# Designing a nanobody against a Pseudomonas pilin assembly protein

Our target is a pilin assembly protein from Pseudomonas: MNAKTLVASWIAEKQHYLHSLQTTPTSSAAARLRDLALPAEQQAQVLALLDCALSDQLYTLLLGLDGAASVGGLQHDFALYNEAGQALTGSGELEAEAYAQLHEAQA

Our starting nanobody, numbered sequentially along its chain: EVQLVESGGGLVQPGGSLTLSCAASGFTVSSYRMAWYRQAPGKKRELVAGVTTRGKTNYMDSVKGRFTISRDNAKNSVYLQMNSLRAEDTAVYYCAAFNADDPLEIYWGQGTLVTVSS

Co-folded model of the target and the binder:
Amino acid sequence: MNAKTLVASWIAEKQHYLHSLQTTPTSSAAARLRDLALPAEQQAQVLALLDCALSDQLYTLLLGLDGAASVGGLQHDFALYNEAGQALTGSGELEAEAYAQLHEAQA
Amino acid sequence: EVQLVESGGGLVQPGGSLTLSCAASGFTVSSYRMAWYRQAPGKKRELVAGVTTRGKTNYMDSVKGRFTISRDNAKNSVYLQMNSLRAEDTAVYYCAAFNADDPLEIYWGQGTLVTVSS
């Protein structure tokens, strides 16, 4: 796993979550969406908004892991390693992949 | 008004050196994550070098040992010293500023062209 595949996996997890909001009625978020009883067009708009908002948050958190942004008002030098002991943070690669895949691609 | 103005690009032979400058106005460079990106024709824009608000620098592997980013707070400027230039370094180079507290707020310069050719 490298920075590129890590970011891709987080995006895949976001897509899985967005799908589950429509298919898993027992989750708290899915229940709240269902209780709004939106017309189909409005529900699609809410899901598109959630997609954008989640992408923004993943981008910010990934930059935070790489020390390029604040998380909760604080900046830290986090260290994250894959199973082979290779660093995923500290080189700027995680920041660059987050920008390319979540910010630039979503624009 | 926020502006980033790059300068120092040009034509240089392989093995040569250039210094790129980025003058900022409308904000203080020490308060932002400052970075140089580059974009070659037909390619995605890629990170070259960056410096955090705390002064930590990072470099893409292909430029490590050849490029140095620095920040001069008194001149509100950021520099990229490029040594041992290769044909593969040919690109438009952009200065970027990321708000560390809200990194969705990004400012870009206009870019400066660096051409490395015999």

The structures and binding effects here are all model predictions, so experiments might tell a different story.

## The CDR3 loop

We begin with variant Pro103Glu, scored against the target: a large loss in predicted affinity. The binder's proline nestles against target Tyr59, Thr60, Leu63 and Ala69, and its backbone hydrogen-bonds to that tyrosine. With glutamate, the model cannot place the binder reliably. A charge is probably unwelcome in this largely nonpolar patch.

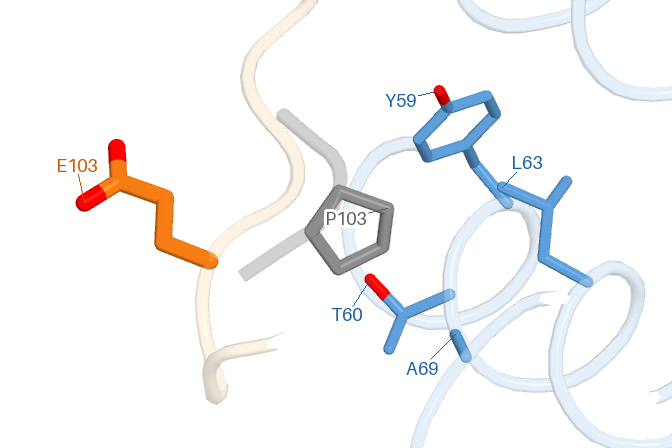
Pro103Glu laid onto the earlier pose, with the old side chain gray, the new one orange, and target Tyr59, Thr60, Leu63 and Ala69 blue. In every panel, a dashed line is a polar contact in that particular model; some don't hold up in repeat predictions, and the text doesn't count them.

Per the model, binding after Ala100Val moves neither up nor down appreciably. Valine keeps the backbone hydrogen bond to target Ser70 and reaches target Gln75, while binder Phe98 loses touch with target Tyr99. These changes may cancel, and alanine stays.

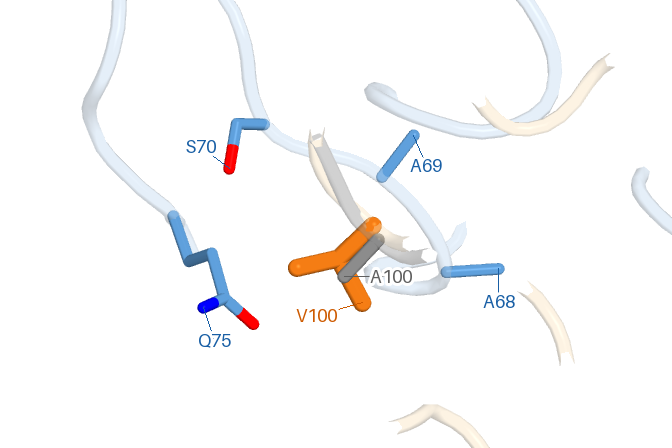
Ala100Val beside target Ala69, Ser70 and Gln75.

With Ile106His in place, the modelled binder appears to match the running best. Histidine lies against target Tyr99 and His103, just as isoleucine does. Elsewhere, the changes are mixed: binder Arg45 gains a salt bridge to target Glu104, for instance, while binder Pro103 loses its backbone hydrogen bond. We keep isoleucine.

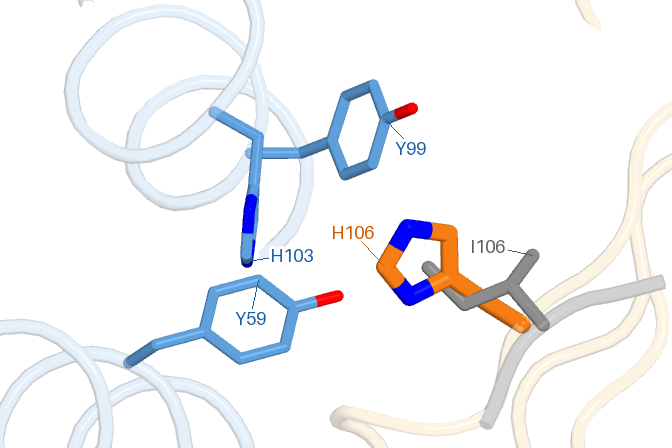
Ile106His beside target Tyr99 and His103.

## The target's acidic residues

Introduced together, Arg33Lys and Arg54Glu produce a predicted loss in binding. The binder's Arg33 and Arg54 form salt bridges with target Glu95 and Asp77, respectively, and the variant has no dependable pose. Glutamate facing aspartate suggests repulsion, but we cannot separate the two substitutions.

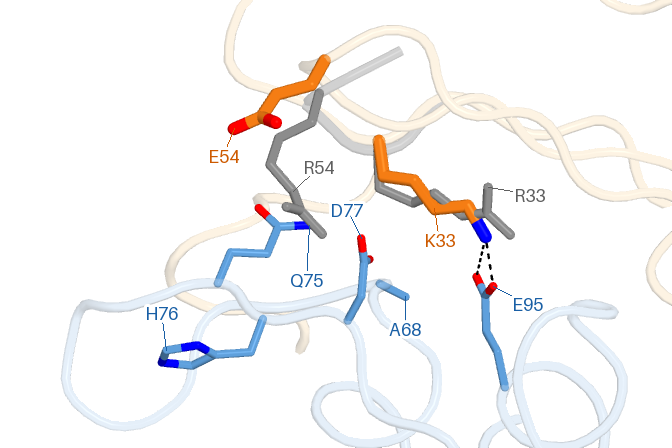
Arg33Lys and Arg54Glu with target Ala68, Asp77 and Glu95.

The computed effect of Leu104Arg on binding is positive. Leucine rests against target Asp56 and Tyr59. Arginine keeps the tyrosine contact, forms a salt bridge with Asp56, and hydrogen-bonds to target His103 and the backbone of target Leu102. Binder Trp108 also gains a hydrogen bond to target Tyr99. These polar partnerships plausibly explain the gain, and this becomes the running best.

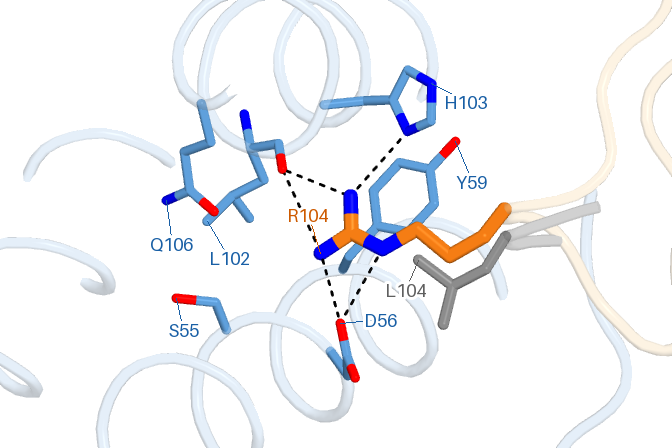
Leu104Arg among target Asp56, Tyr59, Leu102 and His103.

## The patch around target Tyr59 and Thr60

Now Tyr59Asn with Pro103Ser, scored against the target: a loss in predicted affinity. Binder position 59 only grazes target Ser91, with either residue. Serine at 103 hydrogen-bonds to target Thr60 but gives up proline's contacts with target Leu63 and Ala69. That lost packing seems the likelier cause, though it is not isolated here.

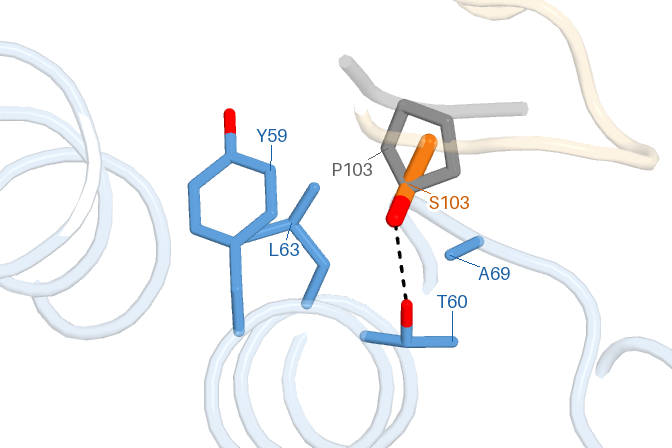
Pro103Ser with target Tyr59, Thr60, Leu63 and Ala69.

After Arg33Trp and Pro103Tyr, modelled binding moves sharply downward. Tryptophan still touches target Ala68 and Glu95 but cannot form the salt bridge. The pose shifts, with the new tyrosine against target Ser55, Tyr59, Leu102 and His103, and the binder loses its hydrogen bonds to target Ser70. The added bulk may not fit the original arrangement.

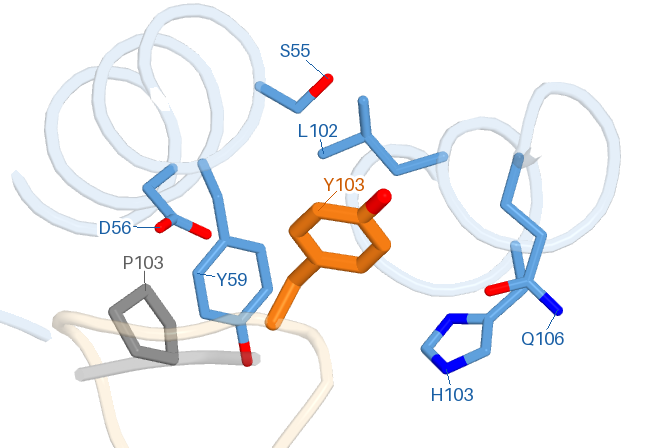
Pro103Tyr near target Ser55, Tyr59, Leu102 and His103, with the old binder laid onto the new pose.

## Around target Gly67 and Ala68

With Thr52Asn in place, the binder is predicted to roughly match the running best. Threonine only brushes target Gly67, whereas asparagine hydrogen-bonds to its backbone. Binder Trp108 meanwhile loses its hydrogen bond to target Tyr99, perhaps offsetting the new one. Threonine stays.

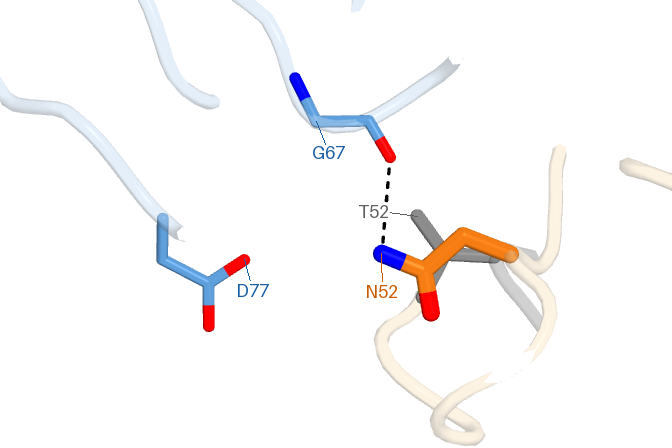
Thr52Asn beside target Gly67 and Asp77.

Introduced into the running best, Arg33His and Phe98His produce a gain in computed binding. Binder His33 remains against target Ala68 and Glu95, with a hydrogen bond to Glu95 replacing the salt bridge. Binder position 98 trades contact with target Tyr99 for a hydrogen bond to the Ala68 backbone, and binder Tyr37 now meets Tyr99. Compact polar rings may suit this region, although neither substitution can claim the credit alone. We carry both forward.

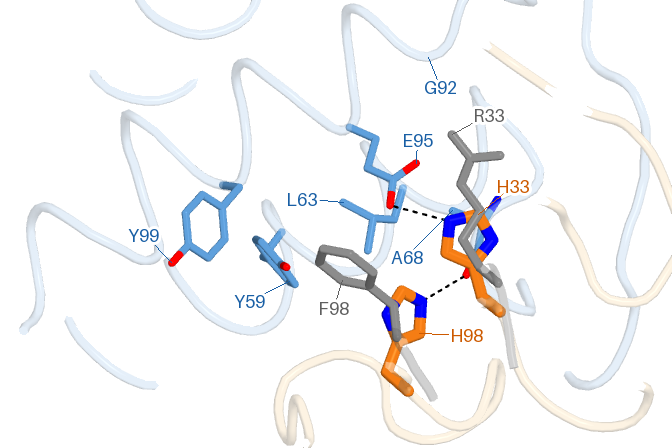
Arg33His and Phe98His with target Ala68, Glu95 and Tyr99.

Next, Thr52Asn with Lys56Arg: a loss in predicted affinity. Asparagine hydrogen-bonds to target Gly67 and Asp77. Arginine exchanges lysine's hydrogen bond to the target Gly90 backbone for a salt bridge with Asp77. These contacts look attractive and do not readily explain the loss.

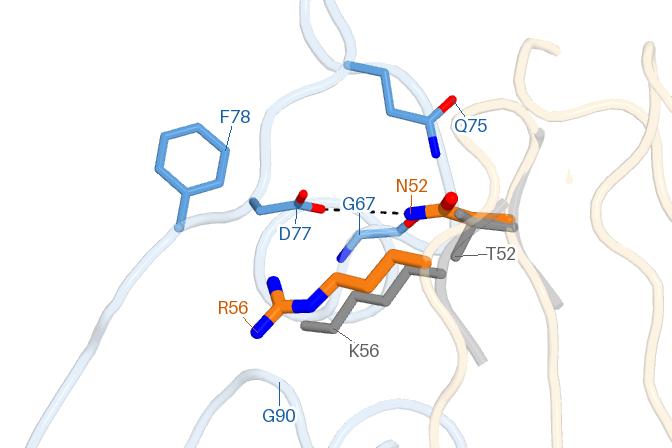
Thr52Asn and Lys56Arg with target Gly67, Asp77 and Gly90.

Per the model, binding after Thr52Asn alone moves downward. Asparagine again bonds to target Gly67 and Asp77, and binder Lys56 loses its bond to target Gly90. So a substitution that is neutral before the histidines arrive now carries a cost. In each setting, its new bonding comes with a bond lost elsewhere, which may be why it brings no benefit.

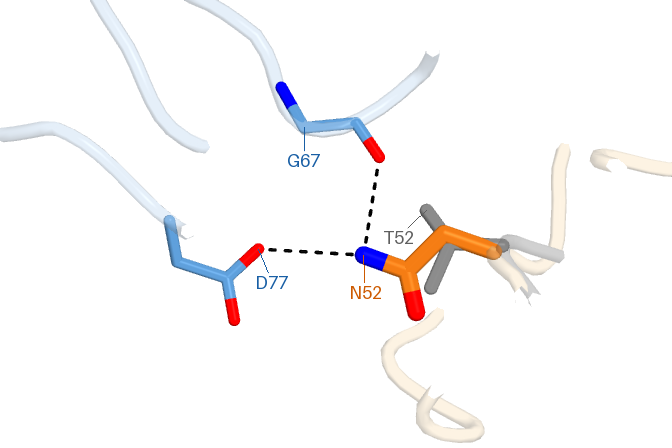
Thr52Asn with target Gly67 and Asp77.

## CDR3 at target Ala69 and Ser70

With Ala100Glu and Pro103Leu in place, the modelled binder falls far short of the running best. Alanine touches target Ala69 and shares a backbone hydrogen bond with target Ser70, while glutamate finds no lasting partner. Leucine retains proline's contacts with target Thr60 and Ala69 but loses Leu63. Either substitution could be disturbing the loop's fit.

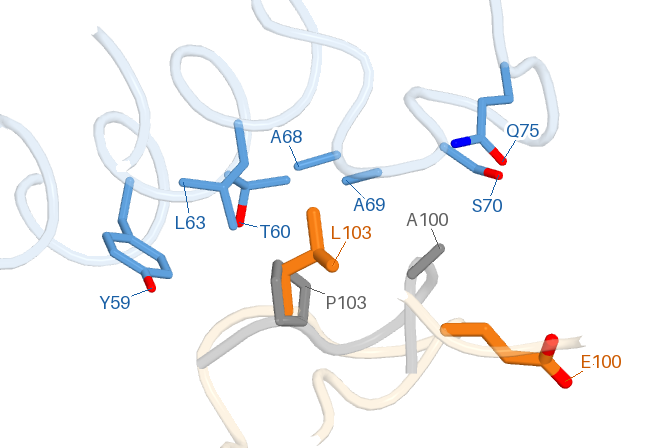
Ala100Glu and Pro103Leu with target Thr60, Leu63, Ala69 and Ser70.

## Target Ser91, Gly92 and Asp56

Introduced on its own, Asn58Ser produces a large loss in predicted binding. Asparagine spans target Ser91 and Gly92, but serine reaches only Ser91. Binder Lys56 also loses its bond to target Gly90, and binder Met60 comes away from target Gly92 and Ala96. Serine may be too short to keep this stretch seated.

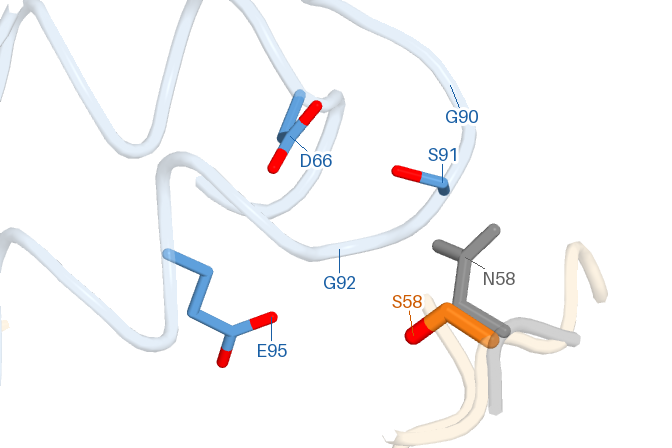
Asn58Ser beside target Gly90, Ser91 and Gly92.

The predicted effect of Asn58Phe with Arg104Leu on binding is positive. Phenylalanine covers target Ser91 and Gly92, as asparagine does. The restored leucine lies against target Asp56 and Tyr59 without arginine's salt bridge, and binder Arg45 gains a hydrogen bond to target Tyr99. A flat ring may fit well over small residues, but its contribution is not isolated. This variant becomes the running best.

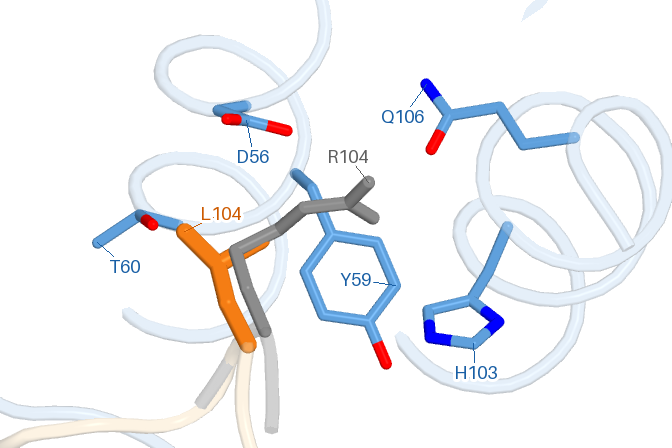
Arg104Leu beside target Asp56 and Tyr59.

Then Phe58Thr with Leu104Pro, scored against the target: essentially no change in computed affinity. Threonine preserves the contacts with target Ser91 and Gly92, and proline those with target Asp56 and Tyr59. In this pairing, at least, an aromatic ring seems dispensable. We keep phenylalanine and leucine.

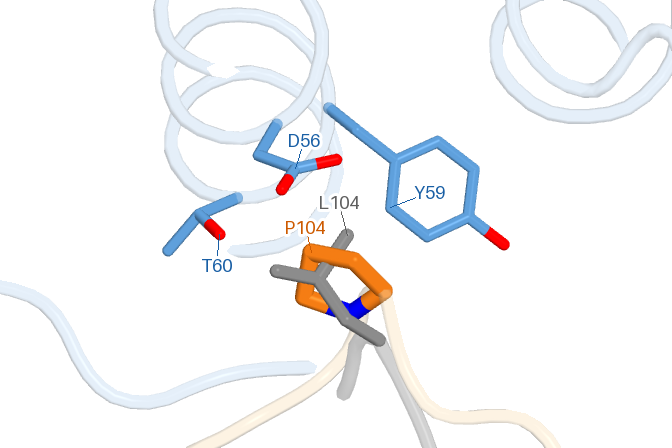
Leu104Pro beside target Asp56, Tyr59 and Thr60.

## Along CDR2

Modelled binding after Thr53Leu moves steeply downward. Threonine hydrogen-bonds to target Gln75, whereas leucine can only lean against it and target Ala69. Binder His98 loses its bond to target Ala68, and binder Ala100 loses its packing. The larger, nonpolar side chain may unsettle its neighbours as well as removing a hydroxyl.

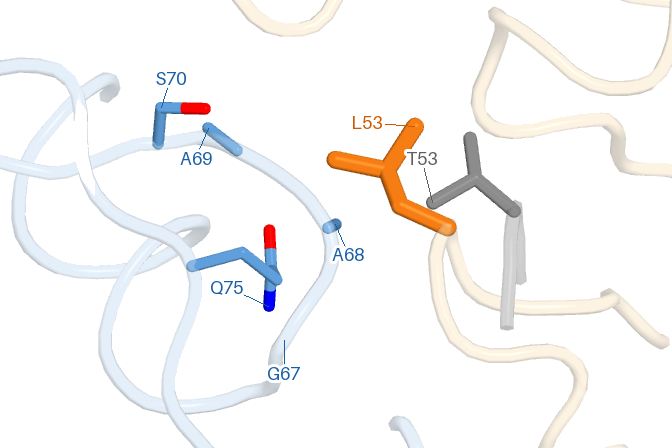
Thr53Leu with target Ala68, Ala69 and Gln75.

With Tyr59Arg in place, the binder is expected to bind about as well as the running best. Both side chains merely skim target Ser91, which suggests a peripheral position. Binder Arg45 loses its hydrogen bond to target Tyr99 at no evident cost. Tyrosine stays.

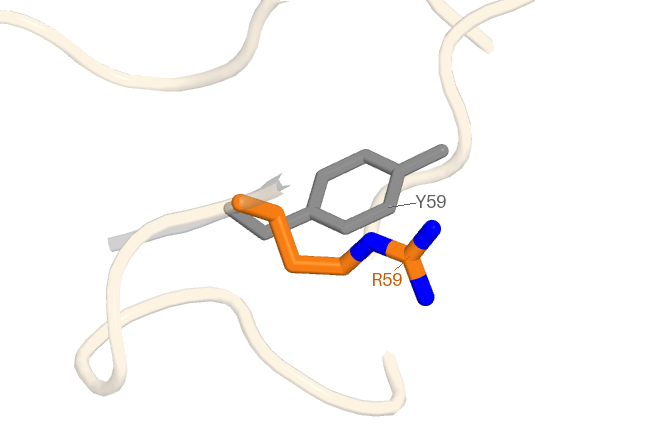
Tyr59Arg on the binder, with no target residue close enough to draw.

Introduced into the running best, Thr53Lys produces a large loss in predicted binding. Lysine scarcely reaches target Gln75, so threonine's hydrogen bond disappears, and binder Ala100 also loses contact with Gln75. Together with the leucine result, this suggests that the site needs a small hydrogen-bonding side chain.

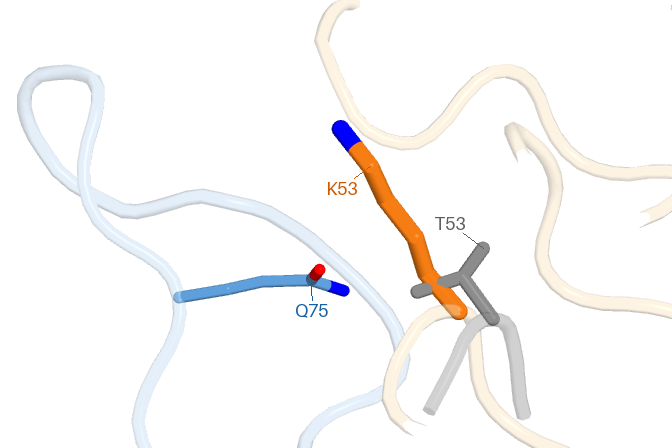
Thr53Lys beside target Gln75.

## The whole interface

The overall best design carries Arg33His, Asn58Phe and Phe98His, with position 104 back at leucine, and is predicted to bind far better than the start.

Its sequence: EVQLVESGGGLVQPGGSLTLSCAASGFTVSSYHMAWYRQAPGKKRELVAGVTTRGKTFYMDSVKGRFTISRDNAKNSVYLQMNSLRAEDTAVYYCAAHNADDPLEIYWGQGTLVTVSS

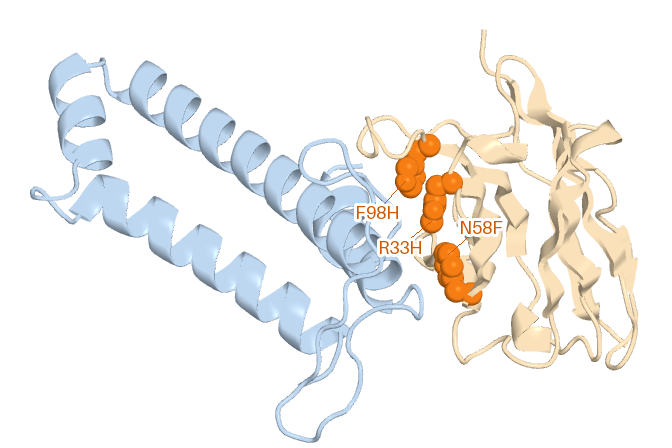
The final complex, with the target pale blue, the binder pale orange, and side chains that differ from the start as orange spheres.

So what does this target want? In the binder's CDR3, the predictions favor proline at 103, against target Thr60 and Ala69, and a small nonpolar residue at 100 that preserves the backbone bond to target Ser70. They favor histidines at binder positions 33 and 98 as a pair, hydrogen-bonding to target Glu95 and Ala68.

In CDR2, they favor threonine at 53 for target Gln75, a side chain at 58 that spans target Ser91 and Gly92, and probably arginine at 54 opposite target Asp77. Binder positions 59, 104 and 106 look more forgiving: arginine at 104 helps in one setting, yet the best design does without it.

The predictions argue against charge or bulk at binder position 103, long side chains at 53, and serine at 58. They also discourage adding a hydrogen bond, as asparagine does at 52, without checking what is lost around it.